An arginine on a helix of the target, with a second arginine beside it and a pair of lysines just beyond, marked the strongly basic site studied here. The target was a bacterial helix-turn-helix (HTH) domain-containing protein, and the binder was an antibody Fv. All structures and effects on binding described here came from a predictive model, not from experiments.

Target sequence: MKFGISSEQIIEQIQRNPAVTLDEIAAALSVTRRSIEKKIKELRDAGYIRREGSNKSGRWIVNDEV

Starting design: VH: DVQLQESGPGLVKPSQSLSLTCTVTGYSITSYGDFNWIRQFPGNKLEWMGYILDSGSTAYNPSLKSRISITRDTSKNQFFLQLNSVTTEDTATYYCAITIDDLSYWGQGTLVTVSA VL: DIVLTQSPTIMSVSPGEKVTLTCSASSSVDSDLLYWYQQKPGSSPKVWIYSASKLASGVPARFSGSGSGTSYSLTISSMEAEDAASYFCLQPEFAPQTFGGGTKLELK

Computed backbone of the complex, before any changes:
Amino acid sequence: MKFGISSEQIIEQIQRNPAVTLDEIAAALSVTRRSIEKKIKELRDAGYIRREGSNKSGRWIVNDEV
Amino acid sequence: DVQLQESGPGLVKPSQSLSLTCTVTGYSITSYGDFNWIRQFPGNKLEWMGYILDSGSTAYNPSLKSRISITRDTSKNQFFLQLNSVTTEDTATYYCAITIDDLSYWGQGTLVTVSA
Amino acid sequence: DIVLTQSPTIMSVSPGEKVTLTCSASSSVDSDLLYWYQQKPGSSPKVWIYSASKLASGVPARFSGSGSGTSYSLTISSMEAEDAASYFCLQPEFAPQTFGGGTKLELK
């Protein structure tokens, strides 16, 4: 996909800091939080990432295989 | 009922700072949402100025460079706009607005005139 | 910045006529995050259409929205006096969020 923010950009942010918040990803990529929430849901539903722990103190896990 | 009301001086001199307060009732500014400042120039053009998120994180329109600051006081349920070094081109109606997913709530707007 | 170009700037329409307003984006935007606002004189803007095609609560069924990528439209199937207002598109996807320049819709 070449429309909007890319899955690679989001995964890079998570790999740099697995505890990164959606607000921080949005700031880093120069997009809104609303757009990050949408893309994160897509990545989660497709199995590329998952949330471990709570929304407040949890971490993102990048799955090895897609 | 979510209500927003802008307050602050309606007249500001060039080179000074513009400071506005948005007072929110019926919704906590620490609840999920984007807490925005938006202005509308003479001639109707709308400009998103920036927001402060429920987390306290901010983002600003680059067109305002480093002249803008958005802050909040969660104990008073208020968020604030400061725009430094104003010129007559900053004359506009200033709105505060809350965005929650596809919903938005706007204040009535306050006209700020920048004039010597 | 994503530039949203709306045309025409002003449109005069007789009661009962079909109205089509356009919004063109300088690069592709997510239609799920494309909004239309309505603003009447003396009032703040309010969301009229969201996700390019979904009507906000209370919006009459004569309104519709469509589009994807760089091309979006708002249509009124039959103009009514209360529809006279300014209409703005908004993309809140990319920072900075940007509004179109607006179309002022007048009753002829």
């Amino acid at each position: 996909m070449k429309f909007g923010i890319s899955s690679e950009q989001i995964i890079e942010q998570i790999q740099r800091n697995p505890a990164v918040t959606l607000d921080e990803i949005a700031a880093a990529l120069s997009v809104t939080r609303r757009s990050i929430e949408k893309k994160i849901k897509e990545l989660r539903d497709a199995g590329y990432i998952r949330r471990e722990g709570s929304n407040k103190s949890g971490r993102w896990i990048v799955n090895d295989e897609v | 009922d979510v209500q927003l009301q802008e307050s602050g001086p309606g007249l500001v001199k060039p080179s000074q700072s513009l400071s506005l307060t948005c007072t929110v009732t019926g919704y906590s500014i620490t609840s999920y949402g984007d807490f925005n400042w938006i202005r509308q120039f003479p001639g109707n053009k709308l400009e998103w100025m920036g927001y402060i998120l429920d987390s306290g994180s901010t983002a600003y329109n680059p067109s305002l460079k480093s002249r803008i600051s958005i802050t909040r006081d969660t104990s008073k349920n208020q968020f604030f706009l400061q725009l430094n070094s104003v010129t007559t081109e900053d004359t506009a109606t200033y709105y505060c607005a809350i965005t929650i997913d596809d919903l938005s709530y706007w204040g009535q707007g306050t006209l700020v005139t920048v004039s010597a | 910045d994503i530039v949203l170009t709306q045309s025409p700037t002003i449109m005069s329409v007789s009661p009962g006529e079909k109205v089509t307003l356009t919004c063109s984006a300088s690069s592709s935007v997510d239609s799920d995050l494309l909004y239309w606002y309505q603003q009447k004189p003396g009032s703040s803007p309010k969301v009229w259409i969201y996700s390019a095609s979904k009507l906000a609560s209370g919006v009459p069924a004569r309104f519709s929205g469509s589009g994807s990528g760089t091309s979006y439209s708002l249509t009124i199937s039959s103009m009514e006096a209360e529809d006279a207002a300014s209409y703005f598109c908004l993309q809140p996807e990319f920072a900075p969020q940007t509004f179109g320049g607006g179309t002022k819709l007048e009753l002829k």

Numbering is sequential along each chain, and binder residues are labelled heavy or light; all others belong to the target. At the start, heavy Asp34 and heavy Asp54 formed salt bridges with Arg33, and heavy Asp102 paired with Arg34. Light CDR1 lay against Arg34, Ser35 and Lys38, while light CDR3 followed the loop from Ser30 to Thr32.

The first variant, light F94L, replaced a phenylalanine resting against Gly4 and Val31. Predicted binding was essentially unchanged. The leucine touched Phe3 and Gly4 instead, apparently trading one nonpolar contact for another, and the starting design remained the running best.

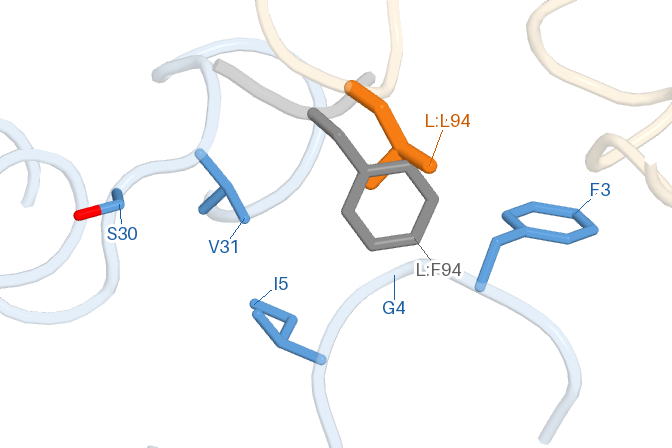
Light F94L near target Phe3, Gly4 and Val31, with the old side chain gray, the new one orange and target residues blue. Only one of the repeated predictions is pictured each time, with dashes for its possible hydrogen bonds; the discussion ignores those that don't recur across predictions.

Light D30G removed an aspartate that lay against Lys38 and formed a salt bridge with it. This variant scored level with the running best and was not kept. The glycine only grazed Phe3 and Gly4, and heavy Ser55 lost its hydrogen bond to Asp23. However, heavy Asp102 and the backbone of light Asp32 now engaged Lys38, which may have compensated.

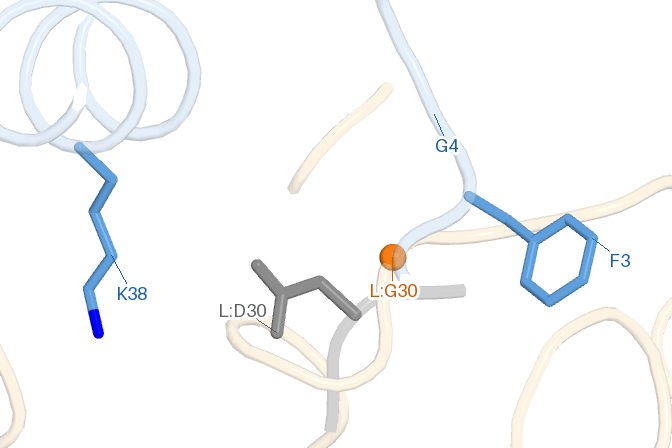
Light D30G with target Phe3, Gly4 and Lys38.

In light E93Q + light F94M, the original glutamate had hydrogen-bonded through its backbone to Thr32 and Ser35, and the phenylalanine had touched Gly4 and Val31. The pair was computed to be neutral and was set aside. Its placement on the target was too uncertain to support a structural explanation.

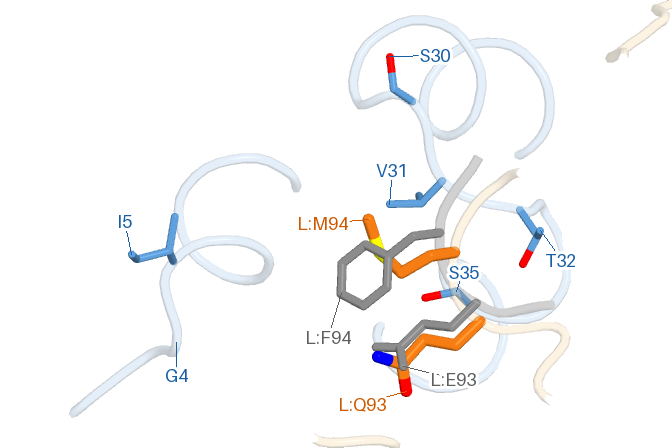
Light E93Q + light F94M with target Gly4, Val31, Thr32 and Ser35.

Heavy Y32W + light A95H altered both chains. The tyrosine had leaned on Arg33 and Glu37, hydrogen-bonding to the latter, while the alanine had touched Ser30 and Val31 and shared a backbone hydrogen bond with Ser30. Binding was predicted to stay about the same, so the running best stood. Tryptophan, another aromatic hydrogen-bond donor, reproduced the tyrosine's contacts. The histidine gave up Ser30 and lay against Val31 and Thr32.

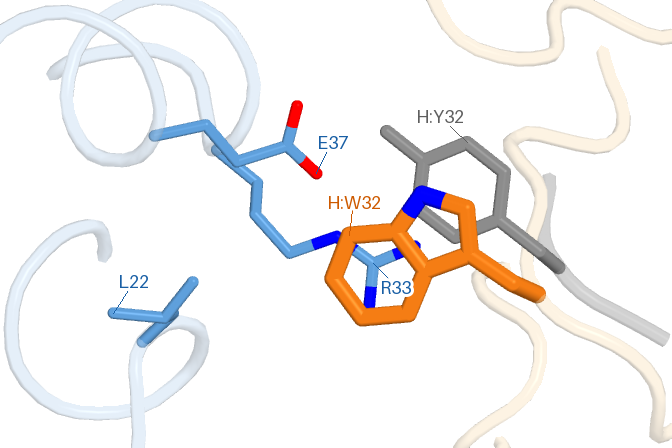
Heavy Y32W with target Arg33 and Glu37.

Light Q97E put a charge on a CDR3 side chain that rested against Thr32. The substitution was predicted to strengthen binding, and the variant became the running best. The glutamate still touched Thr32, while heavy Thr99 gained contact with Arg34 and light Leu33 lost it. No new salt bridge appeared, but glutamate is nearly the same shape as glutamine, so the likeliest benefit was added negative charge near Arg34.

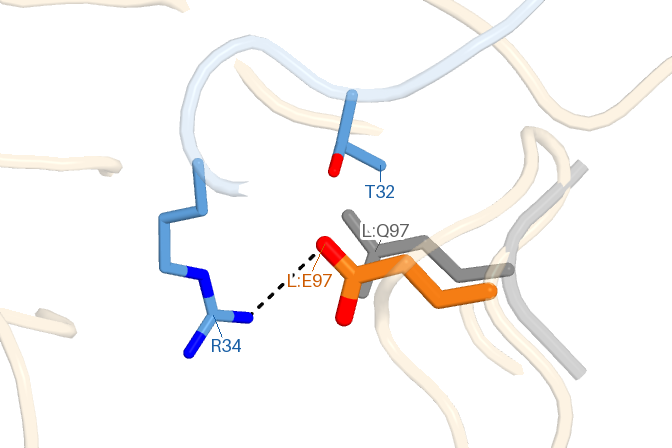
Light Q97E with target Thr32 and Arg34.

On that background came heavy S57R + light D30Y. The serine had touched Asp23, and the aspartate had paired with Lys38 while sitting close to the like-charged Glu42. This variant was expected to be a weaker binder and was dropped. The arginine touched Asp23 without forming a salt bridge; the tyrosine met Phe3 and Lys38 and hydrogen-bonded to Glu42. Light Ala95 lost its backbone bond to Ser30 and its contact with Val31. Both substitutions made the binder less negative, which may have suited this basic surface poorly.

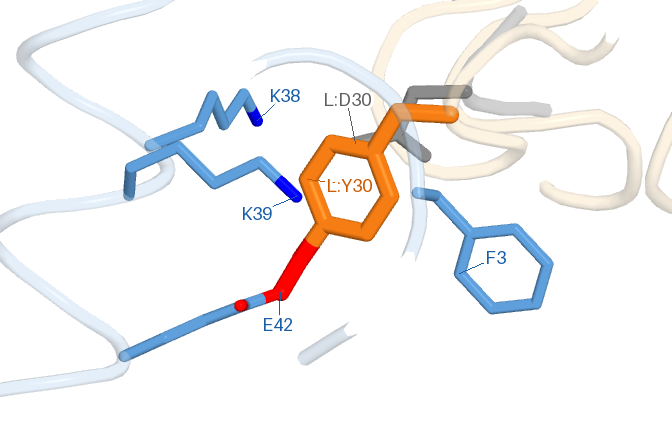
Light D30Y with target Phe3, Lys38 and Glu42.

Heavy G33Y + light F94M replaced a glycine whose backbone hydrogen-bonded to Arg33, along with the phenylalanine beside Gly4 and Val31. It scored below the running best, and the complex could not be modelled reliably. Since the methionine had appeared earlier in a neutral pair, crowding by the tyrosine near Arg33 was the more plausible cause, though unproven.

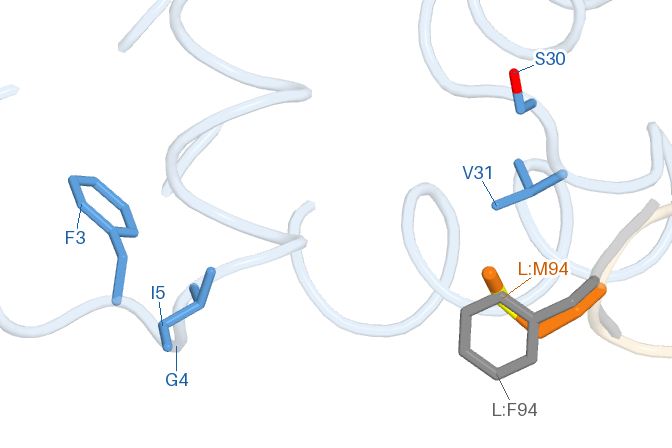
Light F94M with target Phe3, Gly4 and Val31.

Light L33F + light A95L enlarged two nonpolar residues. The leucine had lain against Ser35 and Lys38, and the alanine against Val31, with its backbone bonded to Ser30. Together they were predicted to boost binding, and both were carried forward. Light Phe33 spanned Arg34, Ser35 and Lys38, while light Leu95 kept the backbone bond and covered Ser30, Val31 and Thr32. Fuller packing probably explained the gain, although the two contributions could not be separated.

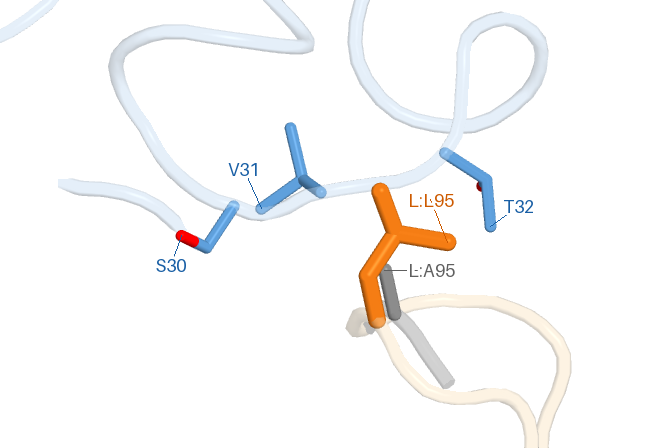
Light A95L with target Ser30, Val31 and Thr32.

Light F33S + light L95F revisited those positions, shrinking the side chain over Arg34, Ser35 and Lys38 and enlarging the one along Ser30 to Thr32. The change was computed to be strongly unfavorable and was discarded. No dependable binding geometry emerged. Serine may have left a gap against the helix, or the rigid ring may have fitted the loop badly.

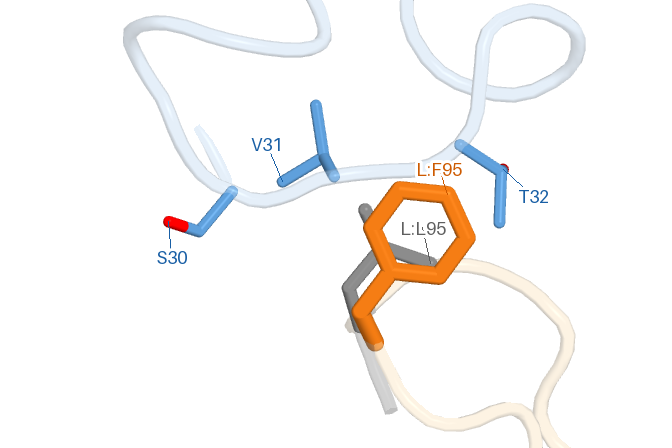
Light L95F with target Ser30, Val31 and Thr32.

Heavy D34L + heavy L53Q changed an aspartate that formed a salt bridge with Arg33 and touched Arg34, and a leucine that rested on Arg33. The variant was expected to be a much weaker binder, so the running best stayed. Its position on the target was unresolved, but removing both a countercharge and a nonpolar neighbor from the same arginine was a plausible cause.

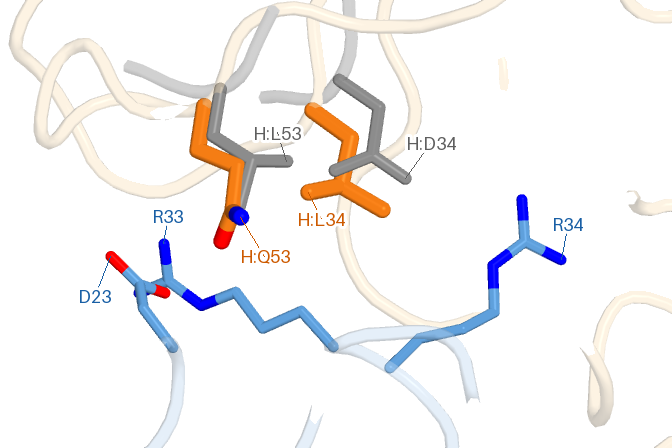
Heavy D34L + heavy L53Q with target Asp23, Arg33 and Arg34.

In heavy S57Y + light L95H, the outgoing serine had by then formed a hydrogen bond to Asp23, and the leucine had covered Ser30 to Thr32. This pair scored far below the running best. The tyrosine touched Asp23 without the hydrogen bond, and the histidine kept the backbone bond to Ser30 but no longer nestled against that residue. Either loss could have mattered: histidine had been tolerated earlier, but in place of alanine and alongside a different substitution.

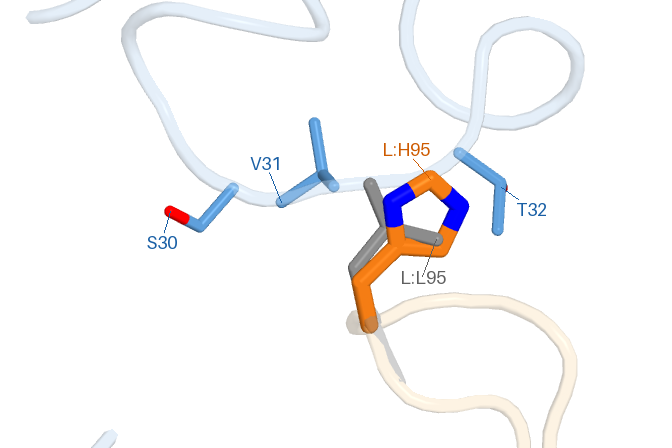
Light L95H with target Ser30, Val31 and Thr32.

Heavy Y32H + light L95I exchanged the tyrosine that contacted Arg33 and hydrogen-bonded to Glu37, together with the same loop-covering leucine. The result was expected to be a stronger binder and took over as the running best. The histidine kept the bond to Glu37 but left Arg33, and isoleucine matched the leucine's contacts. Heavy Asp102 regained a salt bridge with Arg34 that had lapsed since the start. A slight resettling of the interface may have helped, but neither substitution could be credited alone.

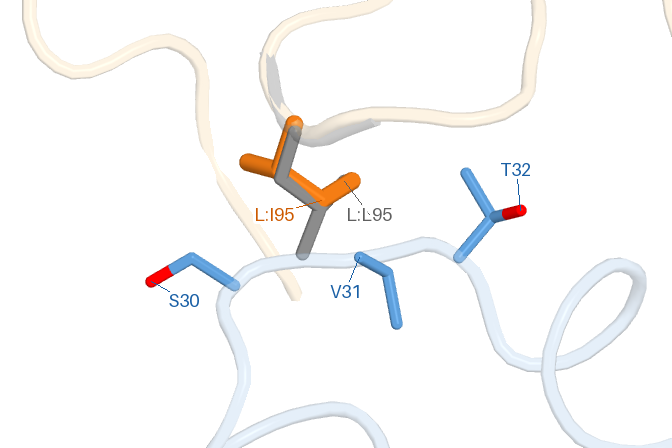
Light L95I with target Ser30, Val31 and Thr32.

Light V29F placed a ring at a position with no consistent target contact. It made no appreciable difference to predicted binding and was not retained. The phenylalanine merely brushed Phe3 and Gly4. Light Glu93 gained a hydrogen bond to the Ile5 backbone and contact with Ser35, while heavy Asp102 lost its bridge to Arg34, so gains and losses may have cancelled.

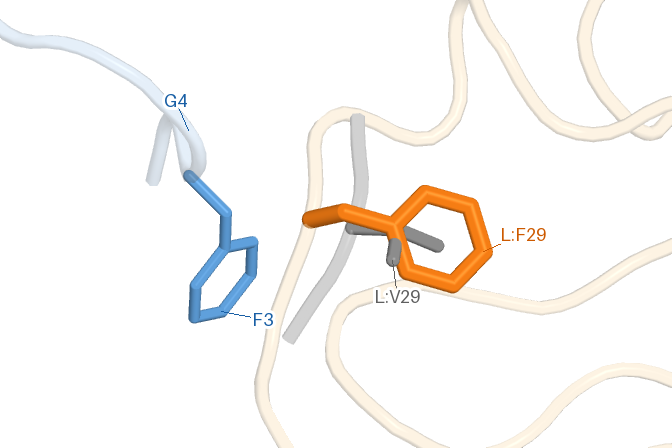
Light V29F with target Phe3 and Gly4.

Heavy S55T + light I95L made conservative changes to a serine hydrogen-bonded to Asp23 and the isoleucine along Ser30 to Thr32. The variant scored alongside the running best, which stayed in place. Threonine kept the hydrogen bond and added some packing against Asp23, and leucine preserved the loop contacts. The two aliphatic residues looked interchangeable, hinting that heavy His32 had contributed to the earlier gain, though the threonine clouded the comparison.

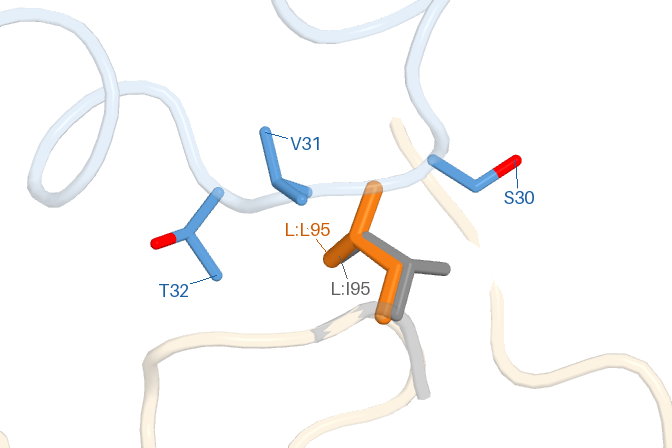
Light I95L with target Ser30, Val31 and Thr32.

Heavy D34E + light P92G lengthened the acid that paired with Arg33 and touched Arg34, and replaced a proline whose backbone bonded to Thr32. The computed effect was negligible, and neither was adopted. Glycine kept the backbone bond. The glutamate switched its salt bridge to Arg34, which also paired with light Glu97 while losing its bonds to heavy Asp101 and heavy Asp102. The acidic cluster seemed able to swap partners at little cost.

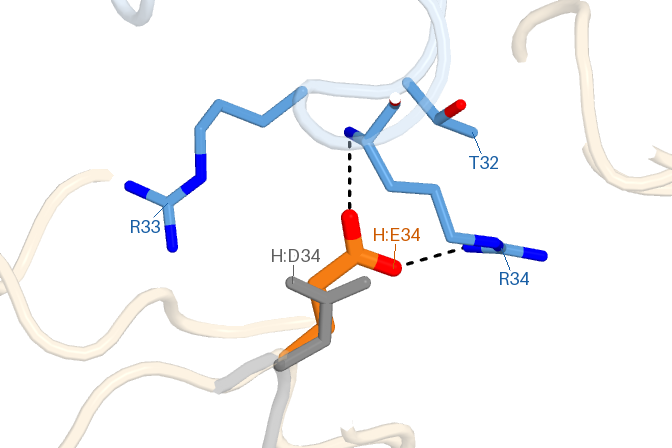
Heavy D34E with target Thr32, Arg33 and Arg34.

Light D30E + light I95E replaced the aspartate paired with Lys38 and the isoleucine covering Ser30 to Thr32. The combination was predicted to diminish binding sharply and was rejected. Light Glu30 reached Phe3 and paired with Lys39 instead. Light Glu95 kept its backbone bond but packed only against Val31 and Thr32, and heavy Asp102 lost its bridge to Arg34. Since even glycine had been tolerated at light position 30, a charge against the uncharged loop was the likelier problem.

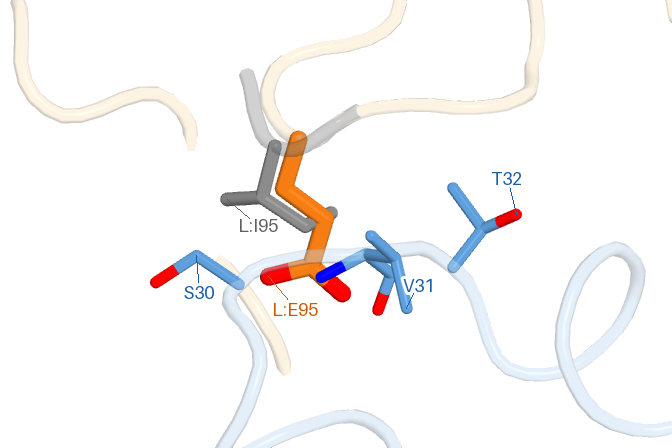
Light I95E with target Ser30, Val31 and Thr32.

Light F33Y + light E97Q added a hydroxyl to the ring over Arg34, Ser35 and Lys38, and neutralized the glutamate beside Thr32. These substitutions were predicted to weaken binding and were not kept. The tyrosine hydrogen-bonded to the Ser35 backbone but lost Arg34, and light Asp32 no longer rested on Lys38. Glutamine still touched Thr32, yet it undid a substitution that had helped on its own, so the lost charge probably contributed.

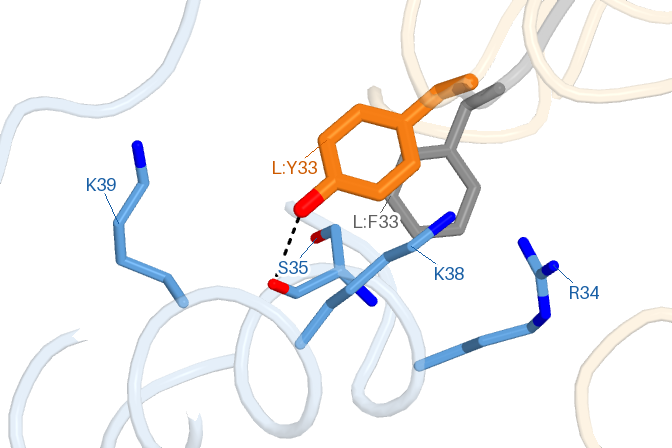
Light F33Y with target Arg34, Ser35 and Lys38.

The overall best design was therefore the one reached with heavy Y32H + light L95I, differing from the start by heavy Y32H + light L33F + light A95I + light Q97E. It was expected to be a much stronger binder than the starting design, although its modelled interface carried only moderate confidence.

Final design: VH: DVQLQESGPGLVKPSQSLSLTCTVTGYSITSHGDFNWIRQFPGNKLEWMGYILDSGSTAYNPSLKSRISITRDTSKNQFFLQLNSVTTEDTATYYCAITIDDLSYWGQGTLVTVSA VL: DIVLTQSPTIMSVSPGEKVTLTCSASSSVDSDFLYWYQQKPGSSPKVWIYSASKLASGVPARFSGSGSGTSYSLTISSMEAEDAASYFCLQPEFIPETFGGGTKLELK

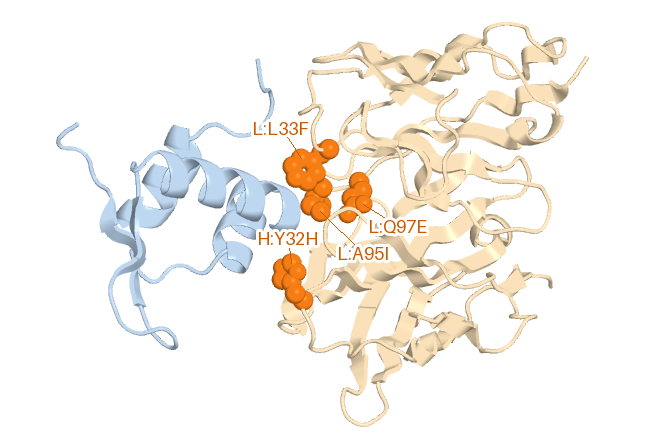
The whole final complex, with the target pale blue, the binder pale orange and side chains that differ from the start as orange spheres.

Overall, the predictions favored acidic residues around Arg33 and Arg34, supplied by heavy positions 34, 54 and 102 and by light Glu97, the only substitution shown to help in isolation. Lys38 was met by light Asp30 and light Asp32, although the former was dispensable. Nonpolar packing complemented these charges, with phenylalanine at light 33 against the helix and leucine or isoleucine at light 95 along Ser30 to Thr32, where light CDR3 also made backbone hydrogen bonds. Glu37 was served by a hydrogen-bond donor at heavy 32, histidine in the best design, and Asp23 by small hydroxyl side chains at heavy 55 and 57.

The changes to avoid were less certain, because all came in pairs. The predictions disfavored variants with bulky residues at heavy 33 or 57, serine or tyrosine in place of light Phe33, or a ring or charge in place of the large aliphatic residue at light 95. They also disfavored removing heavy Asp34 and heavy Leu53 together. Reaching toward Phe3 and Gly4 brought no computed gain, so the predictions favored charge matching at the arginines and close packing on the adjoining helix and loop.